Biochemist: The target is a YdhG-like domain-containing protein from the Terrabacteria group: MSTKQPAMSPSDQPVTEVLDRATGPRRAEADELLAMFGEVSGAPPVVWAGRIIGFGEYRYRYESGRTGLSPRLAFAPGSTKHTIYLPEHFAERWPDLLSQLGPHDASKVCLYLKRLTGVDRGVLRELLERTLAETPSTTS

The starting nanobody, numbered sequentially along its chain, is: QLQLVESGGGLVQAGGSLRLSCTASGSTSIMGWFRQGPGKEREFVAYILVRDGSTYYADSVKGRFTISRDNAKNTLYLQMNSLKSEDTAVYYCAAGSRRYSSSYVWGKGTRVTVSS

Here is the predicted structure of the unmutated complex.
Amino acid sequence: MSTKQPAMSPSDQPVTEVLDRATGPRRAEADELLAMFGEVSGAPPVVWAGRIIGFGEYRYRYESGRTGLSPRLAFAPGSTKHTIYLPEHFAERWPDLLSQLGPHDASKVCLYLKRLTGVDRGVLRELLERTLAETPSTTS
Amino acid sequence: QLQLVESGGGLVQAGGSLRLSCTASGSTSIMGWFRQGPGKEREFVAYILVRDGSTYYADSVKGRFTISRDNAKNTLYLQMNSLKSEDTAVYYCAAGSRRYSSSYVWGKGTRVTVSS
């Protein structure tokens, strides 16, 4: 596993430009995710890396001792799917939740939803709450 | 720097209405309302995108609350109808910031209390 990631930084790019990446029926779904992530995080949306809508900030440490920032919750709307960023190996850690979620694909850190049709919103919200528990806000 | 000043909070009976205002001192791309009830974490209420006027609401307030903006006055509004006791909270205006370390500028908040 890589112990370093490219640095991510928040930007003042308009959230509308990132939402516009979702086309057709996925735009209304991206709008729903925006509201849900806002509800779960209690934070306003910020664009990261030009395509990611992030909520909150979380400081993490590289193995080298350097620190970086990432959003506590994040999703990326797209023309073919929605990407939701979850903790490393979430599919192995939370198999019962994923079995109840509805249609999806998963990678090491990404949950992919082609559509929200058939996706259990309560299960999705629970996945986000668990992610928040592992990304506590640092305000010292 | 961007500054936000809220007003309009107060005591209201359940089923009543109240209108919150927030005046911004500079330009923004997104503005919103958040609230924090007693013993609870801050929660999202509504966003408005300044460029096209698109609005987004938390499920708990849909159909009862309306976010709007007067561009000429640079003022954000929250019209709250059919108020319930669970709407009791300090309501905060927030607007997008262009600084890296702080994504949003927040107002001081205005208290809304809904009595039975």
């Amino acid at each position: 596993m890589s112990t370093k990631q490219p640095a991510m930084s928040p930007s003042d790019q308009p959230v509308t430009e990132v939402l516009d990446r979702a086309t057709g029926p996925r735009r209304a779904e991206a709008d729903e995710l925006l509201a849900m992530f806002g509800e779960v995080s209690g934070a306003p949306p910020v664009v990261w890396a030009g395509r990611i809508i992030g909520f909150g900030e979380y400081r993490y440490r590289y193995e080298s001792g350097r620190t970086g920032l990432s959003p506590r919750l994040a999703f990326a709307p797209g023309s073919t799917k929605h990407t939701i960023y979850l903790p490393e190996h979430f599919a192995e850690r939370w198999p019962d939740l994923l079995s109840q979620l509805g249609p999806h694909d998963a990678s090491k850190v990404c949950l992919y939803l082609k559509r929200l049709t058939g996706v259990d919103r309560g299960v999705l919200r629970e996945l986000l709450e668990r992610t928040l528990a592992e990304t506590p806000s640092t305000t010292s | 720097q961007l500054q936000l000043v809220e007003s309009g909070g107060g005591l209201v009976q359940a089923g009543g209405s109240l209108r919150l205002s927030c005046t911004a001192s500079g330009s923004t791309s997104i503005m919103g309302w958040f609230r924090q009830g007693p013993g609870k974490e801050r929660e999202f209420v509504a966003y408005i995108l300044v460029r096209d006027g698109s609005t987004y609401y938390a499920d708990s307030v849909k159909g009862r609350f309306t976010i709007s903006r007067d561009n000429a006055k640079n003022t954000l509004y929250l019209q709250m109808n059919s108020l319930k006791s669970e709407d009791t909270a300090v309501y905060y205006c927030a607007a997008g910031s262009r600084r890296y370390s702080s994504s949003y500028v927040w107002g001081k908040g205005t208290r809304v209390t809904v009595s039975s």

Structural biologist: All the structures and effects here are computed predictions, with no experimental test behind them.

Biochemist: What happens with I30E, R51S and G96L in the nanobody?

Structural biologist: I30 rests on target P45 and R51 on target T16, while G96 has no steady partner. The mutant is predicted to weaken binding greatly. It has no reliable placement, and no single change can be blamed.

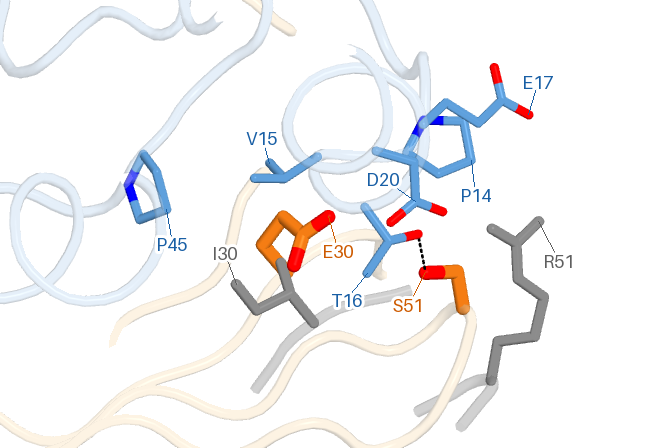
R51S and I30E near target V15, T16 and P45, with old side chains gray, new ones orange and target residues blue. Only one of the repeated predictions is pictured each time, with dashes for its possible hydrogen bonds; the discussion ignores those that don't recur across predictions.

Biochemist: And just I30E and G96L?

Structural biologist: This keeps R51 but still replaces the isoleucine against target P45. Again, affinity is expected to fall sharply, with no clear binding mode, so the damage doesn't require losing the arginine.

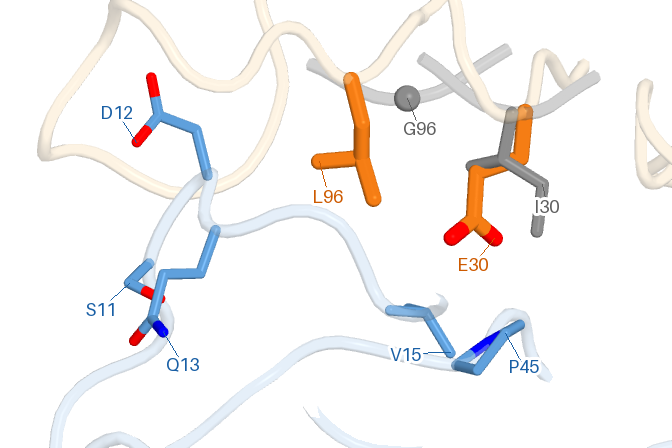
I30E and G96L near target S11, D12, V15 and P45.

Biochemist: What about Y47S alone?

Structural biologist: Y47 lies against target L34, P44 and P45 and hydrogen-bonds to the A43 backbone. Serine is predicted to destabilize the complex severely. No dependable structure emerges, probably because serine can neither cover that nonpolar patch nor reach the backbone.

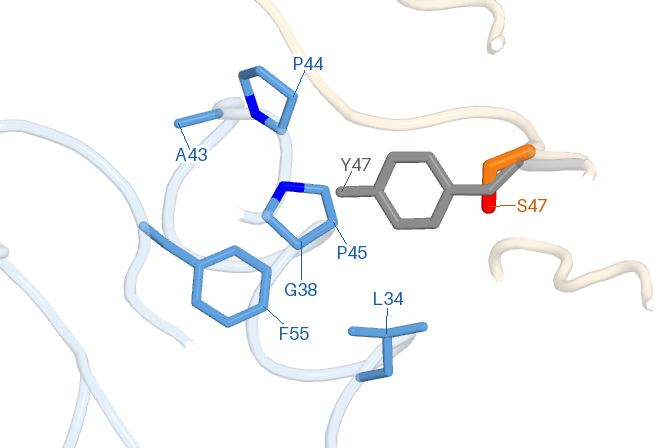
Y47S overlaid on the starting pose, near target L34, A43, P44 and P45.

Biochemist: How do I30R, R51H and Y104M fare?

Structural biologist: I30 and R51 touch target P45 and T16; Y104 covers target P44, P45 and V46 and hydrogen-bonds to the P45 backbone. Predicted binding is much weaker, and the new contacts are uncertain. Methionine lacks tyrosine's ring and hydroxyl, which may contribute.

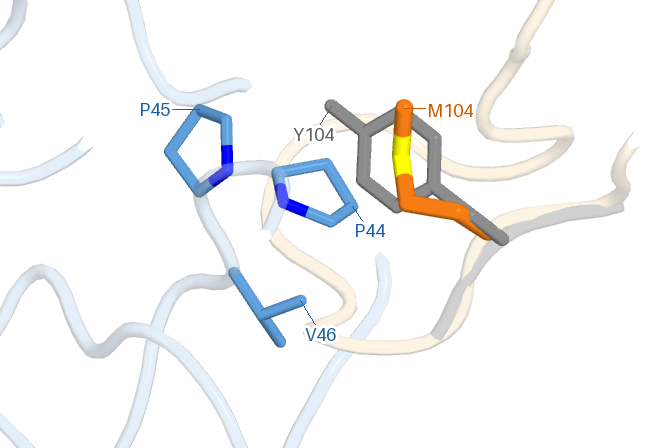
Y104M overlaid on the starting pose, beside target P44, P45 and V46.

Biochemist: What of L49I with G96A?

Structural biologist: L49 leans on target T16, and G96 makes no lasting contact. The pair is expected to reduce affinity. Both changes are chemically modest, and without a settled pose the contacts offer no explanation.

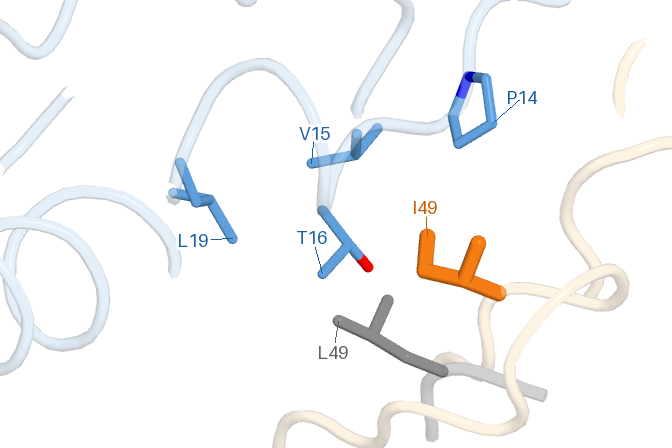
L49I near target P14, V15, T16 and L19.

Biochemist: And Y47R with S103M?

Structural biologist: Y47 sits on the target's L34, P44 and P45 patch, whereas S103 only grazes target E57. This mutant is predicted to destabilize the complex. Its position is unresolved, but a charged group plausibly suits that patch poorly.

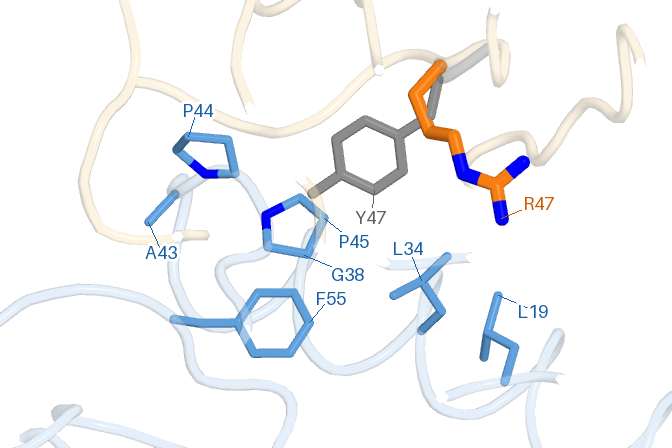
Y47R overlaid on the starting pose, near target L34, P44, P45 and F55.

Biochemist: Suppose the changes are Y47I and Y104I?

Structural biologist: Both tyrosines contact target P44 and P45, and each bonds to the target backbone. A large loss of affinity is expected, with no convincing pose. Hydrophobicity alone seems insufficient at one or both positions.

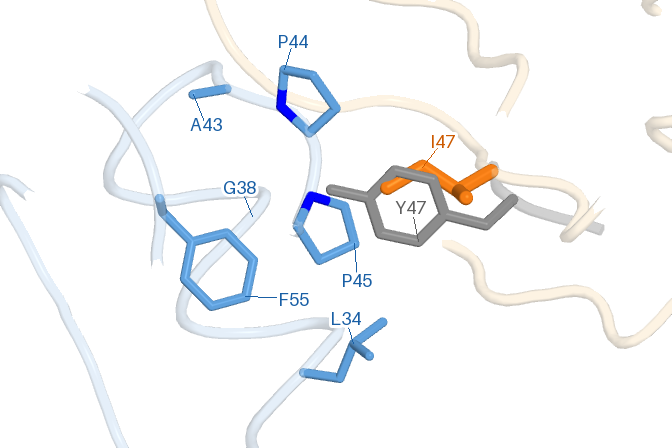
Y47I near target L34, A43, P44 and P45.

Biochemist: What do S29Y, L49I and S97T do?

Structural biologist: S29 has no regular partner, L49 meets target T16, and S97 brushes target D12. Together the changes are predicted to weaken binding, leaving the geometry uncertain. Both mutants containing L49I lose ground, though neither isolates it.

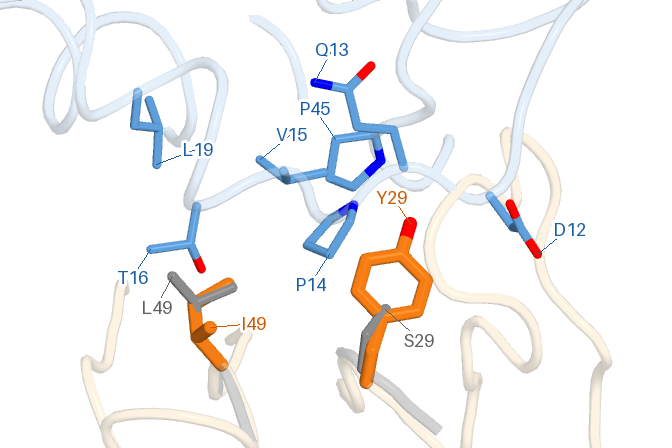
S29Y and L49I overlaid on the starting pose, near target D12, V15 and T16.

Biochemist: How about I30E, R51S and Y100S?

Structural biologist: I30 and R51 contact target P45 and T16, and Y100 skims target P10. This combination is predicted to strengthen binding and becomes the template, the design that further changes build on.

E30 lies against target V15 and hydrogen-bonds to its backbone, S51 hydrogen-bonds to target T16, and S100 still skims P10. Binder Y47 also gains target F55. The new polar bonds may explain the gain. I30E and R51S fare badly when joined by G96L instead of Y100S, so their company matters.

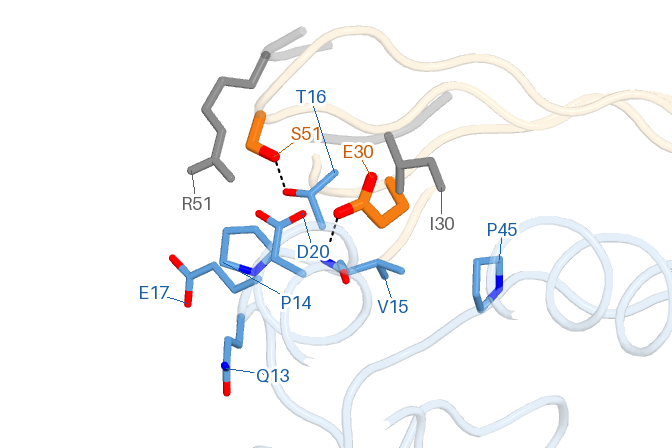
R51S and I30E near target P14, V15, T16 and P45.

Biochemist: On that template, what about S51G and S100D?

Structural biologist: S51 holds the bond to target T16, while S100 hardly reaches target P10. The pair is expected to enhance affinity, and both changes carry forward. G51 now only brushes T16, and D100 has no steady partner, so the contacts don't explain the improvement.

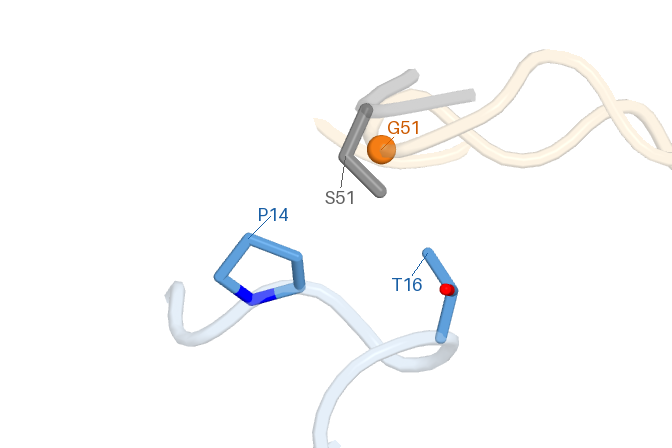
S51G beside target P14 and T16.

Biochemist: And G51S with G96L?

Structural biologist: G51 lightly touches target T16, and G96 remains unengaged. The complex is predicted to be strongly destabilized, with no trustworthy pose. Serine is tolerated at 51 in the previous template, which casts suspicion on the leucine.

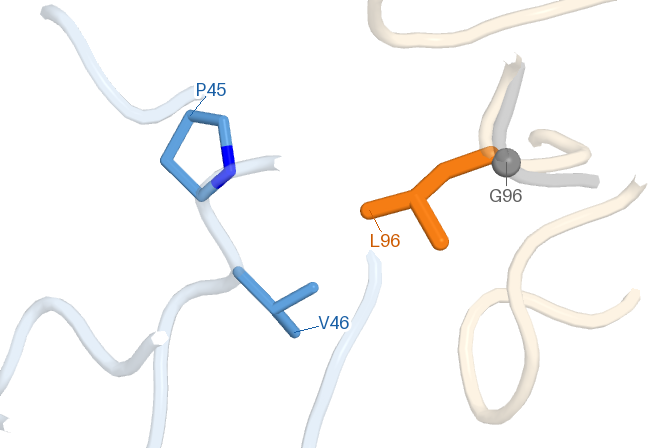
G96L overlaid on the template's pose, near target P45 and V46.

Biochemist: What comes of D52A and S101V?

Structural biologist: D52 has glancing contacts with target T16 and R27, and S101 nestles against target S11 and D12. Binding is predicted to weaken drastically. The new arrangement is unclear; valine may suit those polar neighbours poorly, but either change could be responsible.

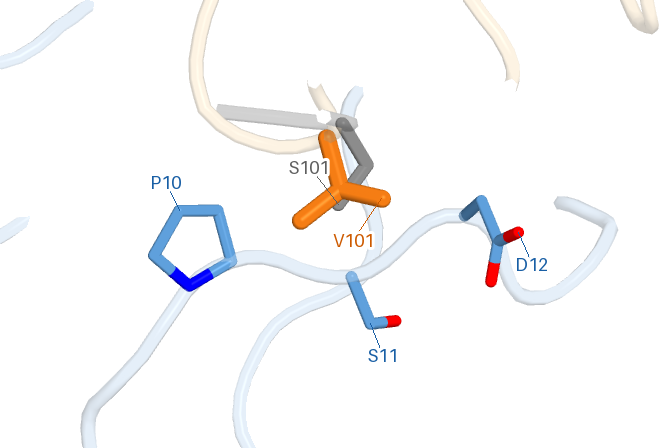
S101V beside target P10, S11 and D12.

Biochemist: What about G51S, G96L and D100S together?

Structural biologist: Of the old residues, only G51 touches the target, faintly at T16. Expected affinity drops steeply, and no clear pose remains. This mutant is simply the previous template plus G96L, suggesting that leucine is disruptive in that background.

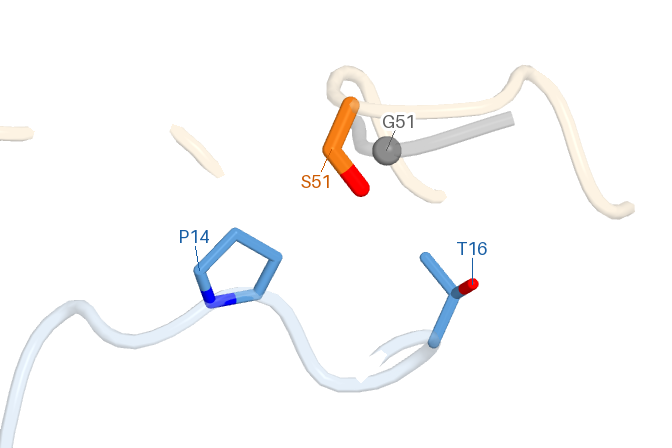
G51S overlaid on the template's pose, beside target P14 and T16.

Biochemist: How do S101Y and S102R compare with the template?

Structural biologist: S101 sits against target S11 and D12, while S102 grazes target P10 and E57. They are predicted to weaken binding when changed this way. Y101 contacts target L69 instead, R102 just reaches E57, and binder Y104 loses target V46. The bulkier loop may shift away from useful contacts.

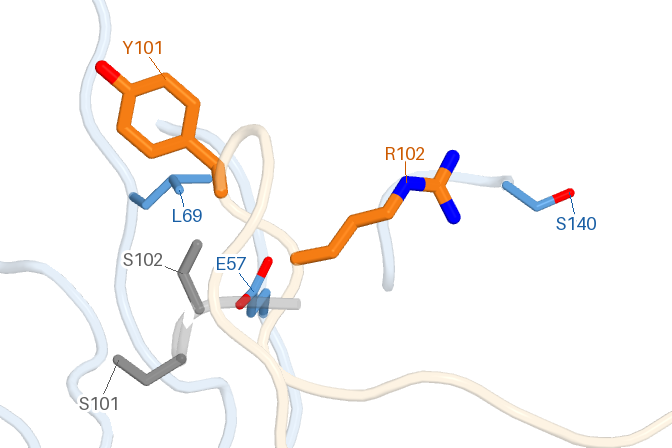
S101Y and S102R near target E57 and L69, with the template overlaid on the mutant's pose.

Biochemist: And D52G with G96L?

Structural biologist: D52 only skirts target T16 and R27, and G96 has no stable contact. This pair is predicted to stabilize the complex, making it the new template.

G52 has no steady partner and L96 brushes target S11 and D12. Elsewhere, the binder's V50 backbone gains a hydrogen bond to target T16, and binder S102 settles against target S11. Glycines at 51 and 52 may let the loop adjust so that leucine is accommodated, though neither change appears alone on this template.

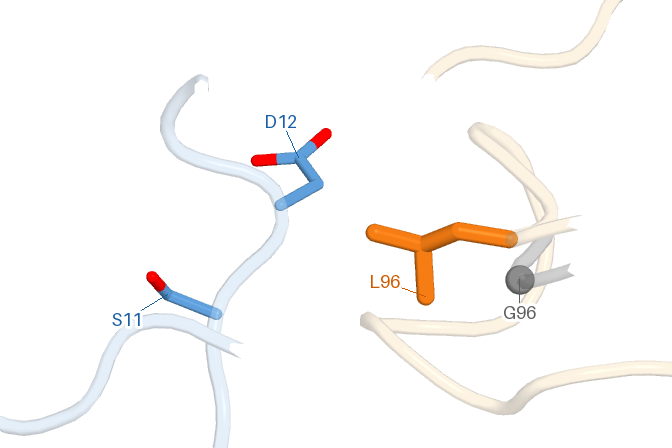
G96L beside target S11 and D12.

Biochemist: What does E30D do?

Structural biologist: E30 both rests on target V15 and bonds to its backbone. Shortening it is expected to enhance affinity, so D30 joins the template. The hydrogen bond survives, although the packing against V15 goes, as does that of binder Y104 against target P45. Perhaps the shorter side chain makes the same bond while giving up less freedom.

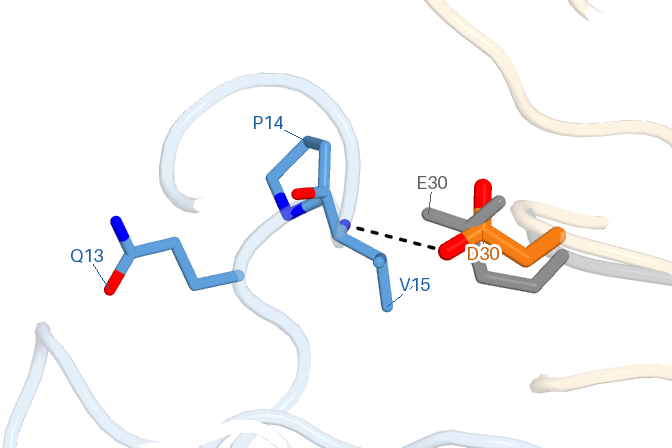
E30D beside target Q13, P14 and V15.

Biochemist: And D30I, L49Y and G52D?

Structural biologist: D30 bonds to the target's V15 backbone, L49 now leans on V15, and G52 has no consistent contact. The mutant is predicted to weaken binding greatly and cannot be placed reliably. Isoleucine's side chain cannot make that bond, tyrosine may crowd the site, and aspartate may restrict the loop, but their effects can't be separated.

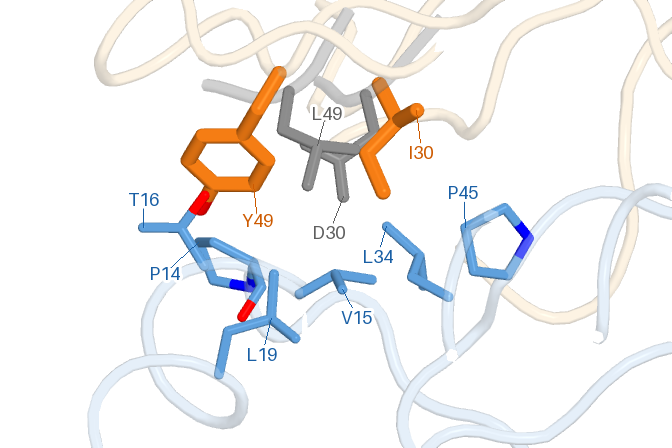
L49Y and D30I overlaid on the template's pose, near target V15, T16, L19 and P45.

Biochemist: Which design is best overall?

Structural biologist: The template carrying I30D, R51G, D52G, G96L and Y100D, which is predicted to bind far more strongly than the start, with a confidently modelled interface: QLQLVESGGGLVQAGGSLRLSCTASGSTSDMGWFRQGPGKEREFVAYILVGGGSTYYADSVKGRFTISRDNAKNTLYLQMNSLKSEDTAVYYCAALSRRDSSSYVWGKGTRVTVSS

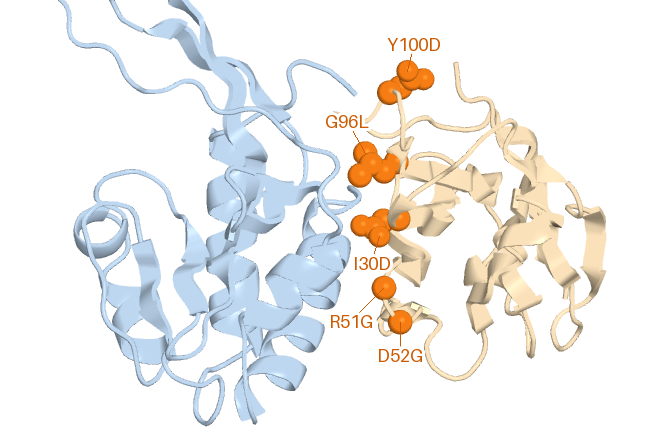
The whole final complex, with the target pale blue, the binder pale orange and side chains that differ from the start as orange spheres.

Biochemist: So what does this target want from a binder?

Structural biologist: The predictions favor aromatic residues around target P44, supplied by binder F34, Y47, Y104 and W106. Tyrosine suits 47 and 104, combining a broad ring with a hydrogen bond to the target backbone; the evidence is most direct for Y47. Binder F44 covers target A35, G38 and E39, while binder Y56 bonds to target D31, R42 to the target's G42 backbone, and the D59 backbone to target E39. Those four binder positions are never varied.

Along target P14 to T16, the favored binder has a short hydrogen-bond acceptor, aspartate, at 30, leucine at 49, a backbone bond from V50, and glycines at 51 and 52. Leucine at 96, against target D12 in the best design, is favored only alongside those glycines. The predictions argue against replacing Y47 or Y104 and, less certainly, against altering L49 or adding bulk at binder positions 101 and 102.